The target is a TfoX N-terminal domain-containing protein from Magnetospirillum, possibly a single domain of it.

Target sequence: MSRKPKGPSSEDQAAAGLAHELFSDLGPIRMRRMFGGAGLYCGELFFAIILDGVLYLKGDGDSADDYRAAGSEAFTWHNPKTGKDVTMNFFTLPEDAVDDADRALDWGRVALAAAMRAGMRNGGR

The starting binder is a minibinder of 88 residues: MTKAEKERLKNEIENATSPAEVRRILEEAEKDPEFAERFRDYAEARMDLLFAERAARERGNRLLYANKKERYQVAKFLMKRVLAALPD

Predicted complex (target, then binder):
Amino acid sequence: MSRKPKGPSSEDQAAAGLAHELFSDLGPIRMRRMFGGAGLYCGELFFAIILDGVLYLKGDGDSADDYRAAGSEAFTWHNPKTGKDVTMNFFTLPEDAVDDADRALDWGRVALAAAMRAGMRNGGR
Amino acid sequence: MTKAEKERLKNEIENATSPAEVRRILEEAEKDPEFAERFRDYAEARMDLLFAERAARERGNRLLYANKKERYQVAKFLMKRVLAALPD
Repeated sequence: MSRKPKGPSSEDQAAAGLAHELFSDLGPIRMRRMFGGAGLYCGELFFAIILDGVLYLKGDGDSADDYRAAGSEAFTWHNPKTGKDVTMNFFTLPEDAVDDADRALDWGRVALAAAMRAGMRNGGR
Repeated sequence: MTKAEKERLKNEIENATSPAEVRRILEEAEKDPEFAERFRDYAEARMDLLFAERAARERGNRLLYANKKERYQVAKFLMKRVLAALPD
């Protein structure tokens, strides 16, 4: 039996729709399929991902405490082969943003600032 | 394709130094079409990073490089997750 490529789940589609609704006022939003999820861009800035039906926003050392204070958690995967956790600097959408469009845009701007800081550090003179 | 062979191809992508090398690795992955489809997104992210590395070296714009590097790290992580889920 041939197996179709895994397409987006209904949860992935819902998260993509939510991200588009919440963040389109930041500027043009592009989604780019990443197997097992999606990456989100505003212009050239990679600022968010969708994994396993969950929307995560980019963070960094400057923003991580703000995300955590808002109840967000960094993406973590427990590797069953090594027994160790693998963590990325992407944080769940803060719950106060789910029903508050202005709060959601504020968090989107935090994510964009983190993406811009990464570019400035790599391009600094 | 065995799990060990798939893990080897992932490592070869990580260590690849040119888009042509990445394409050859993809051709080998096509022996297993279901795996190749998952593997293509990872390999594509690696190719984009290789192009962005050259552009950063030659033209100095580091923002593209930083964003392609982070996309590649996410793609590499997703590939690691896929491989960890395979039976031994």

The site is a largely hydrophobic face of strands and loops, including the target's Met34, Phe35, Phe46, Trp77, Met88 and Phe90, bordered by its charged Arg32, Asp52 and Lys58. The binder meets it mainly with helices 3 and 4. All structures and effects here come from computational prediction, not from measurement.

The first design makes V74L and R81H in helix 4, and the modelled interaction gets much weaker. The binder's Val74 sits against the target's Met34, Met88 and Phe90, while its Arg81 pairs with the target's Asp52 and lies along Trp77. The variant has no reliable pose, so either mutation could be responsible.

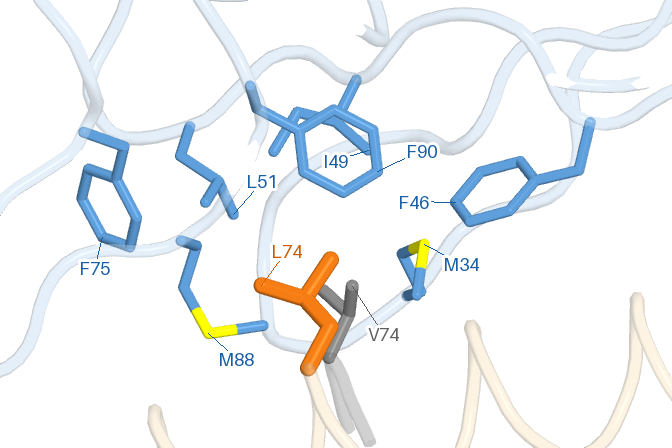
V74L near the target's Met34, Met88 and Phe90, with the old side chain gray, the new one orange and target residues blue. In every panel, a dashed line is a polar contact in that particular model; a bond that most other predictions lack is treated as absent in the text.

L63N, A66Y, R71Y and R81Y, all in helix 4, also weaken the predicted interaction sharply, leaving the binder's placement uncertain. Asparagine removes a hydrophobic contact with the target's Leu45, tyrosine at 66 may crowd its Gly119, and the salt bridge to its Asp52 cannot form.

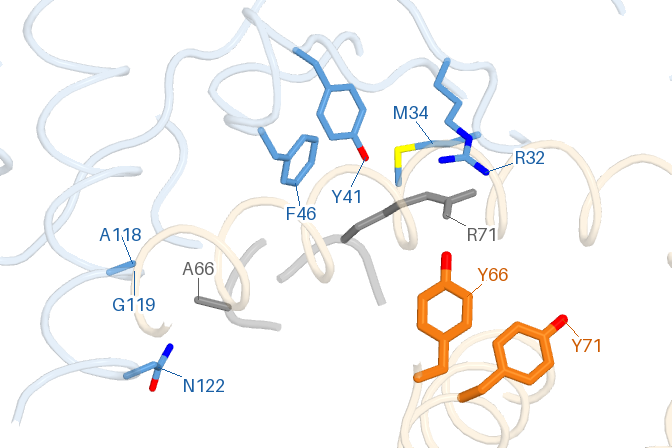
R71Y and A66Y, overlaid on the earlier pose, near the target's Arg32, Phe46 and Gly119.

With A66P and R81K, the modelled interaction is far weaker and no dependable pose emerges. Lysine keeps the charge that suits the target's Asp52, but proline can distort helix 4, so lysine cannot be judged alone.

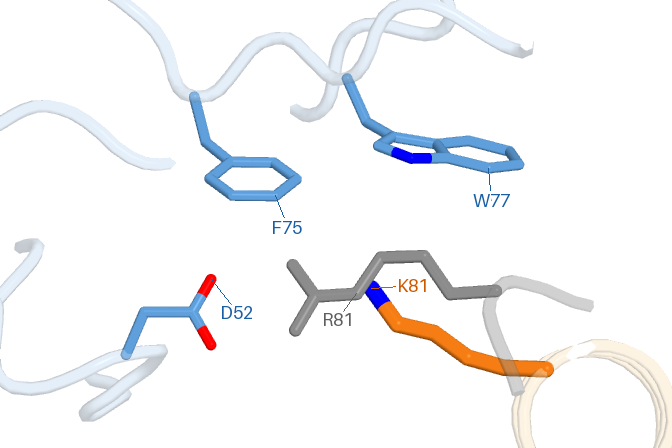
R81K, overlaid on the earlier pose, beside the target's Asp52 and Trp77.

R38L in helix 3, with V74F, F77R and L78V in helix 4, greatly weakens the computed interaction. The binder's Phe77 normally rests among the target's Phe75, Trp77, Val86 and Met88, an awkward place for a charge. With no settled pose, that remains only one possible cause.

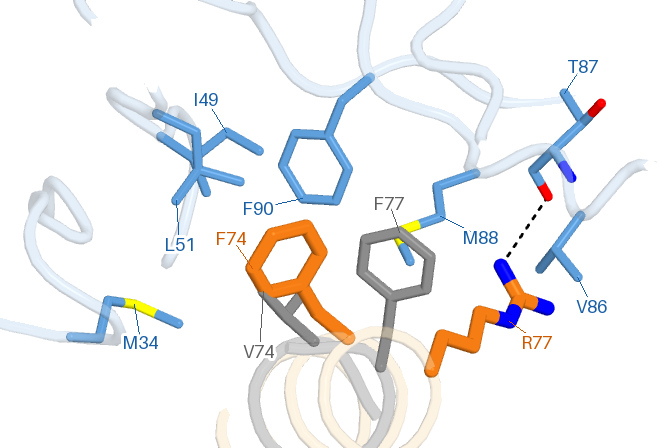
V74F and F77R near the target's Met34, Val86 and Met88.

E37D in helix 3 leaves the modelled interaction about the same. The shorter acid loses its contact with the target's Pro5, which suggests that this peripheral touch matters little. The starting design remains the current lead.

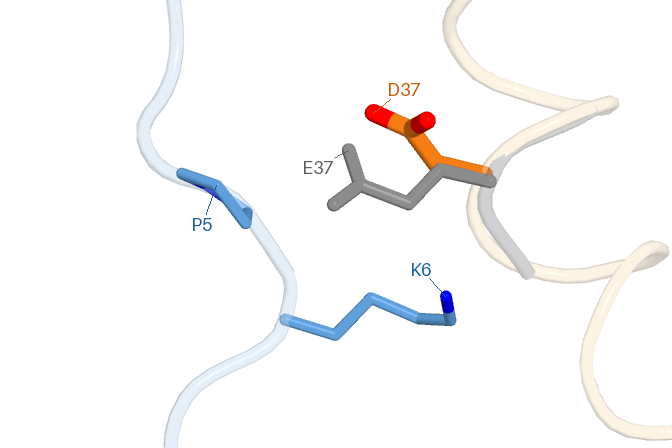
E37D beside the target's Pro5 and Lys6.

V74Y and L78N make the predicted interaction much weaker, with no trustworthy pose. The binder's Leu78 ordinarily touches the target's Phe35 and Leu51. Both mutations bring polar groups to a greasy surface, where they may lack hydrogen-bond partners.

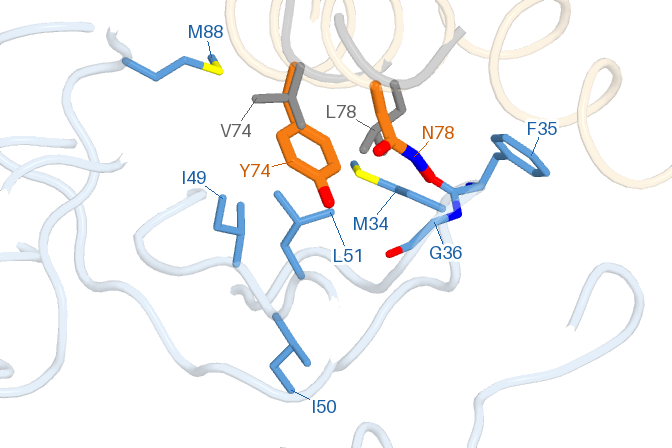
V74Y and L78N near the target's Met34, Phe35 and Leu51.

Next come E34R, E70A, F77P and L78I, and the modelled interaction weakens greatly. The binder loses the acids that pair with the target's Arg3 and Lys58, and gains a proline inside helix 4. The pose is too uncertain to separate these effects.

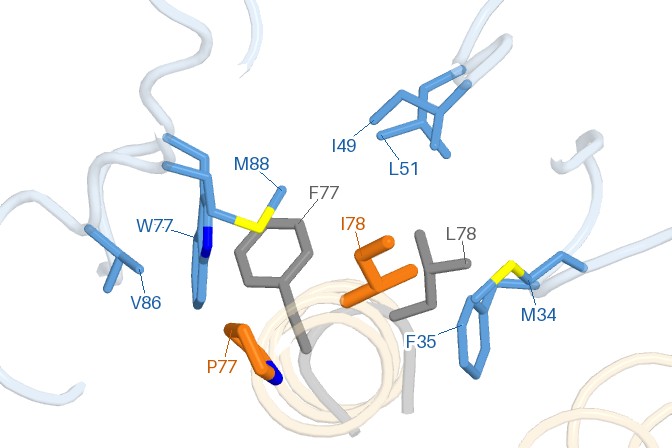
F77P and L78I near the target's Leu51, Trp77 and Met88.

Pairing E70I with R81N gives a far weaker computed interaction and no reliable placement. The binder's Glu70 lies against the target's Phe46 and Phe90 while reaching Lys58. Isoleucine could suit the rings, but this design gives up the salt bridges to both Lys58 and Asp52.

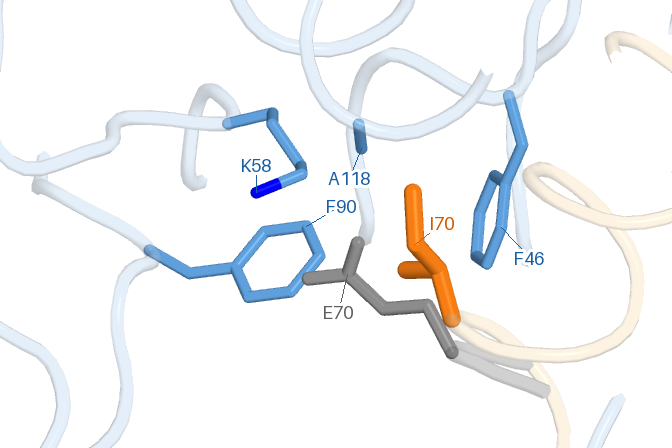
E70I among the target's Phe46, Lys58 and Phe90.

R62F and E70K in helix 4 likewise leave the modelled interaction much weaker. The binder's Arg62 originally touches the target's Gly123. Lysine at 70 would face the target's Lys58, so repulsion is plausible, though no firm pose confirms it.

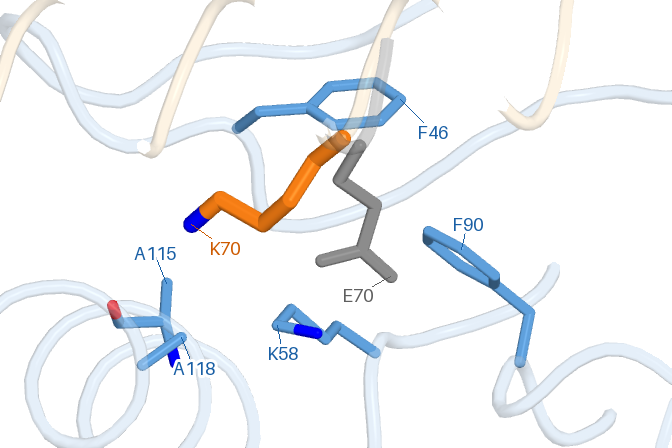
E70K, overlaid on the earlier pose, near the target's Lys58 and Phe46.

R81D alone makes the predicted interaction far weaker, and the pose becomes uncertain. A short acid replaces the long cation that pairs with the target's Asp52 and covers Trp77. This implicates position 81 directly, probably through both charge and reach.

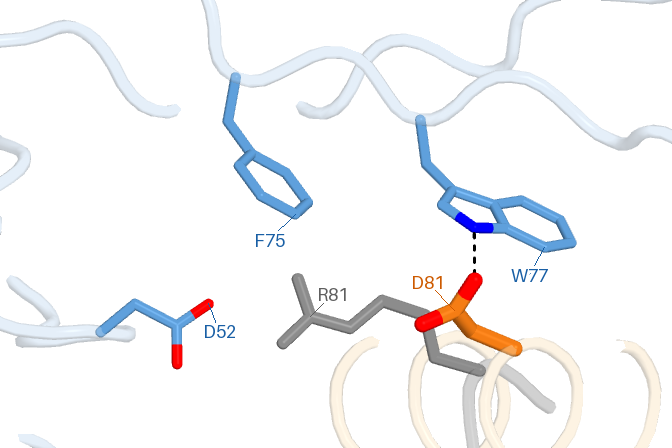
R81D beside the target's Asp52 and Trp77.

Under L63M, E70S, V74A and A84V, all in helix 4, the modelled interaction gets weaker, again without a dependable pose. Serine cannot make the salt bridge to the target's Lys58, and alanine would cover less of its Met34 and Phe90. Either could contribute.

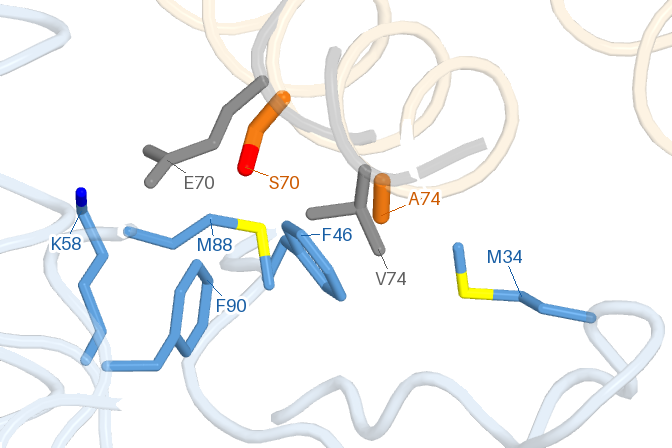
E70S and V74A, overlaid on the earlier pose, near the target's Met34, Lys58 and Phe90.

A84G, near the end of helix 4, leaves the computed interaction essentially unchanged. Alanine rests on the target's Trp77, whereas glycine only grazes Trp77 and Pro80. The methyl group apparently contributes little, and the mutation is not kept.

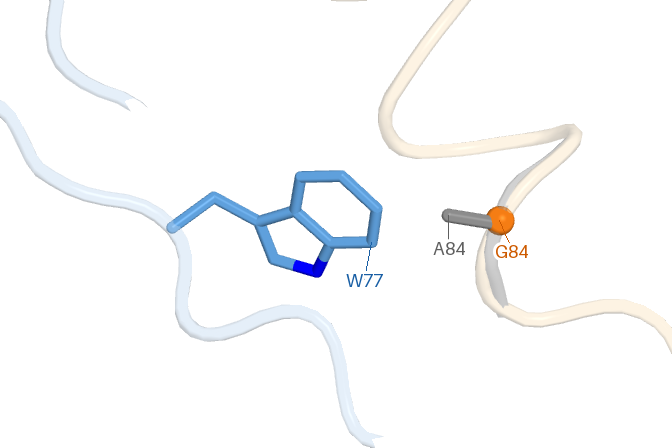
A84G beside the target's Trp77, with the old binder overlaid on the new pose.

With E34K in helix 3 and A84I, the modelled interaction gets much stronger. The binder's Lys34 gives up the salt bridge to the target's Arg3, while its Ile84 spans the target's Trp77 and Pro80, ring surfaces suited to a larger hydrophobe. The binder's Asn61, Leu64 and Asn67 also gain contacts with the target's Glu44. This becomes the current lead.

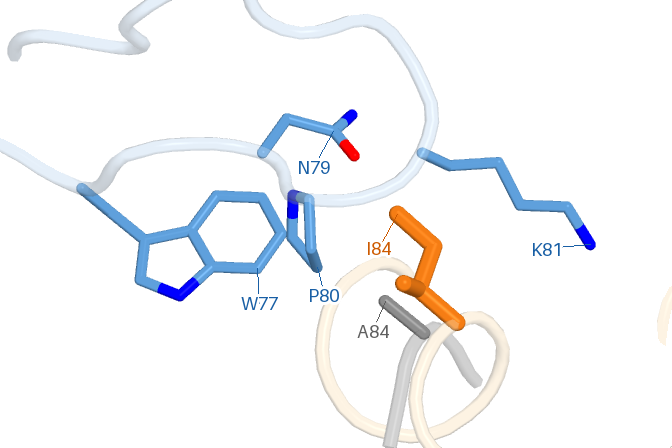
A84I beside the target's Trp77, Pro80 and Lys81.

Reverting with K34E makes no appreciable difference to the predicted interaction. Neither residue holds a steady target contact here, which points to A84I as the source of the preceding gain. The current lead keeps Lys34.

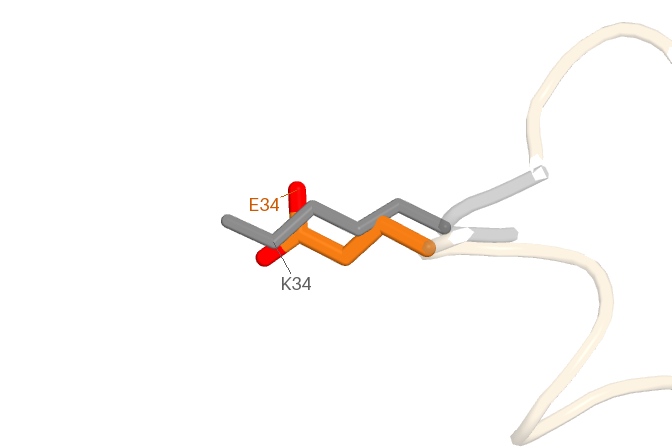
K34E, with no target residue close enough to be drawn.

F77V in helix 4 strengthens the modelled interaction. Valine keeps contact with the target's Val86 and Met88 but lets go of its Phe75 and Trp77. The binder's Ala75, Leu78 and Met79 gain contact with the target's Phe35, although the binder's Asp41 loses its salt bridge to the target's Arg33. The smaller side chain may let the helix settle more snugly. This is now the current lead.

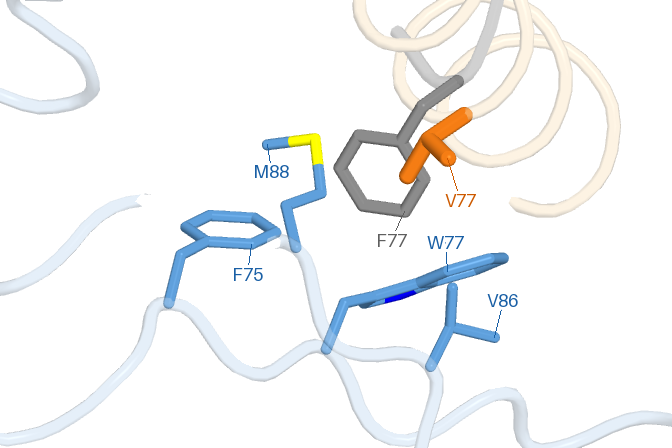
F77V near the target's Phe75, Trp77, Val86 and Met88.

The next design combines Y42F in helix 3, N61D in a loop, and R71F and I84A in helix 4, and the computed interaction gets stronger. Where the binder's Arg71 touches just the target's Phe46, Phe71 also reaches its Arg32, Met34 and Tyr41. An uncharged ring plausibly suits this aromatic patch beside a cation, but no variant isolates it. Binder positions 42 and 61 lose faint contacts, and Ala84 still touches the target's Trp77 and Pro80. The binder's Glu7 now pairs with the target's Lys81, and its Arg38 hydrogen-bonds to the target's Met34 backbone. All four mutations enter the current lead.

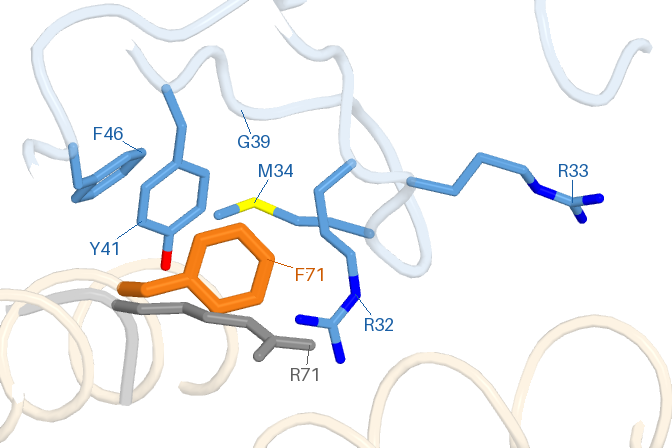
R71F among the target's Arg32, Met34, Tyr41 and Phe46.

R38K and A45G in helix 3, with R62S and V82A in helix 4, make the modelled interaction far weaker. The pose shifts, and the binder's Ser62 meets the target's Gly123. Binder positions 38 and 82 both release the target's Phe35, and the hydrogen bond to its Met34 disappears. Losing the grip around that loop is a likely cause.

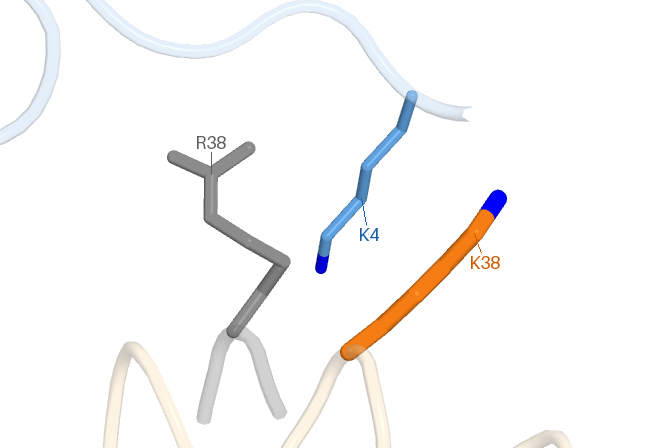
R38K near the target's Lys4, with the old binder overlaid on the new pose.

F35Y and A45M in helix 3 weaken the predicted interaction greatly. The binder's Phe35 touches the target's Phe35, but tyrosine does not. Methionine at 45 reaches the target's Met34, yet the binder's Arg38 loses its hydrogen bond to that residue. Added bulk or the new hydroxyl may displace helix 3.

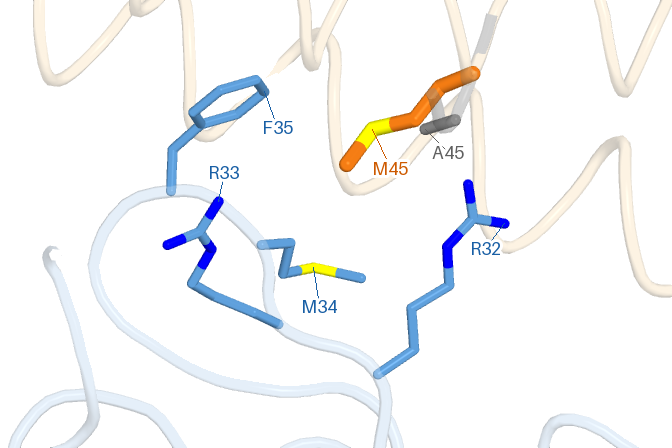
A45M near the target's Arg32, Met34 and Phe35.

After R38I and D48E in helix 3, with F71M and L78F in helix 4, the modelled interaction is weaker. The binder's Glu48 preserves the salt bridge to the target's Arg32, and its Phe78 spreads onto the target's Gly36, Gly37 and Ala38. However, isoleucine at 38 cannot make arginine's hydrogen bond, and methionine at 71 no longer reaches the target's Arg32. These losses may outweigh the added surface.

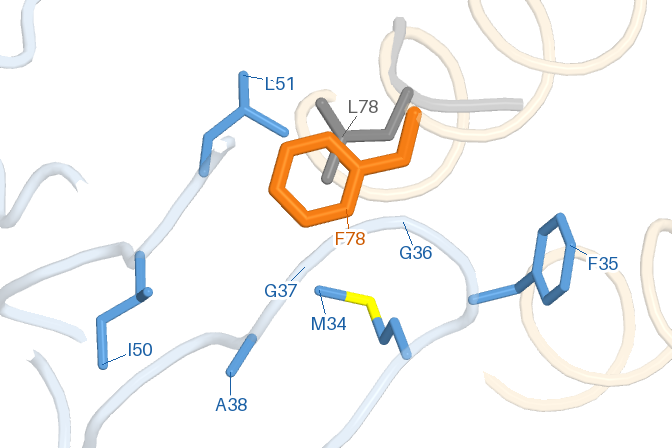
L78F near the target's Met34, Gly36, Gly37 and Leu51.

The best design overall carries E34K, Y42F, N61D, R71F and F77V, with position 84 back to alanine. Its modelled interaction is far stronger than the starting design's, and its interface is confidently predicted.

Final sequence: MTKAEKERLKNEIENATSPAEVRRILEEAEKDPKFAERFRDFAEARMDLLFAERAARERGDRLLYANKKEFYQVAKVLMKRVLAALPD

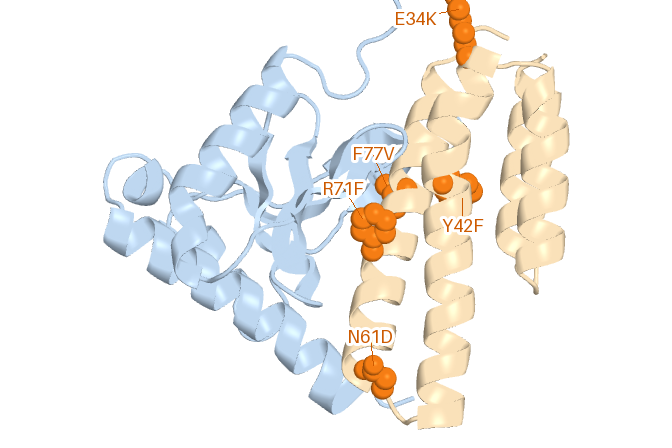
The final complex, with the target pale blue, the binder pale orange and side chains that differ from the start as orange spheres.

The predictions favor a helix 4 that lays hydrophobic side chains across the target's face: phenylalanine at 71 against Tyr41 and Phe46, valine at 74 and 77 by Met88, and leucine at 78 by Met34 and Leu51. Isoleucine at 84 helps in one background, but alanine serves in the best design. Around this core, they favor the binder's Arg81 facing the target's Asp52, Glu70 facing Lys58, and an acid at 48 facing Arg32. The binder's Phe35, Arg38, Met79 and Val82 hold the target's Phe35, with Arg38 also bonding to the neighbouring backbone.

The predictions argue most directly against an acid at binder position 81. They also disfavor prolines in helix 4, polar groups in the hydrophobic core, and replacing Arg38, Glu70 or Val74, though that evidence comes only from combined mutations. Binder positions 34 and 37 appear tolerant of the changes tried.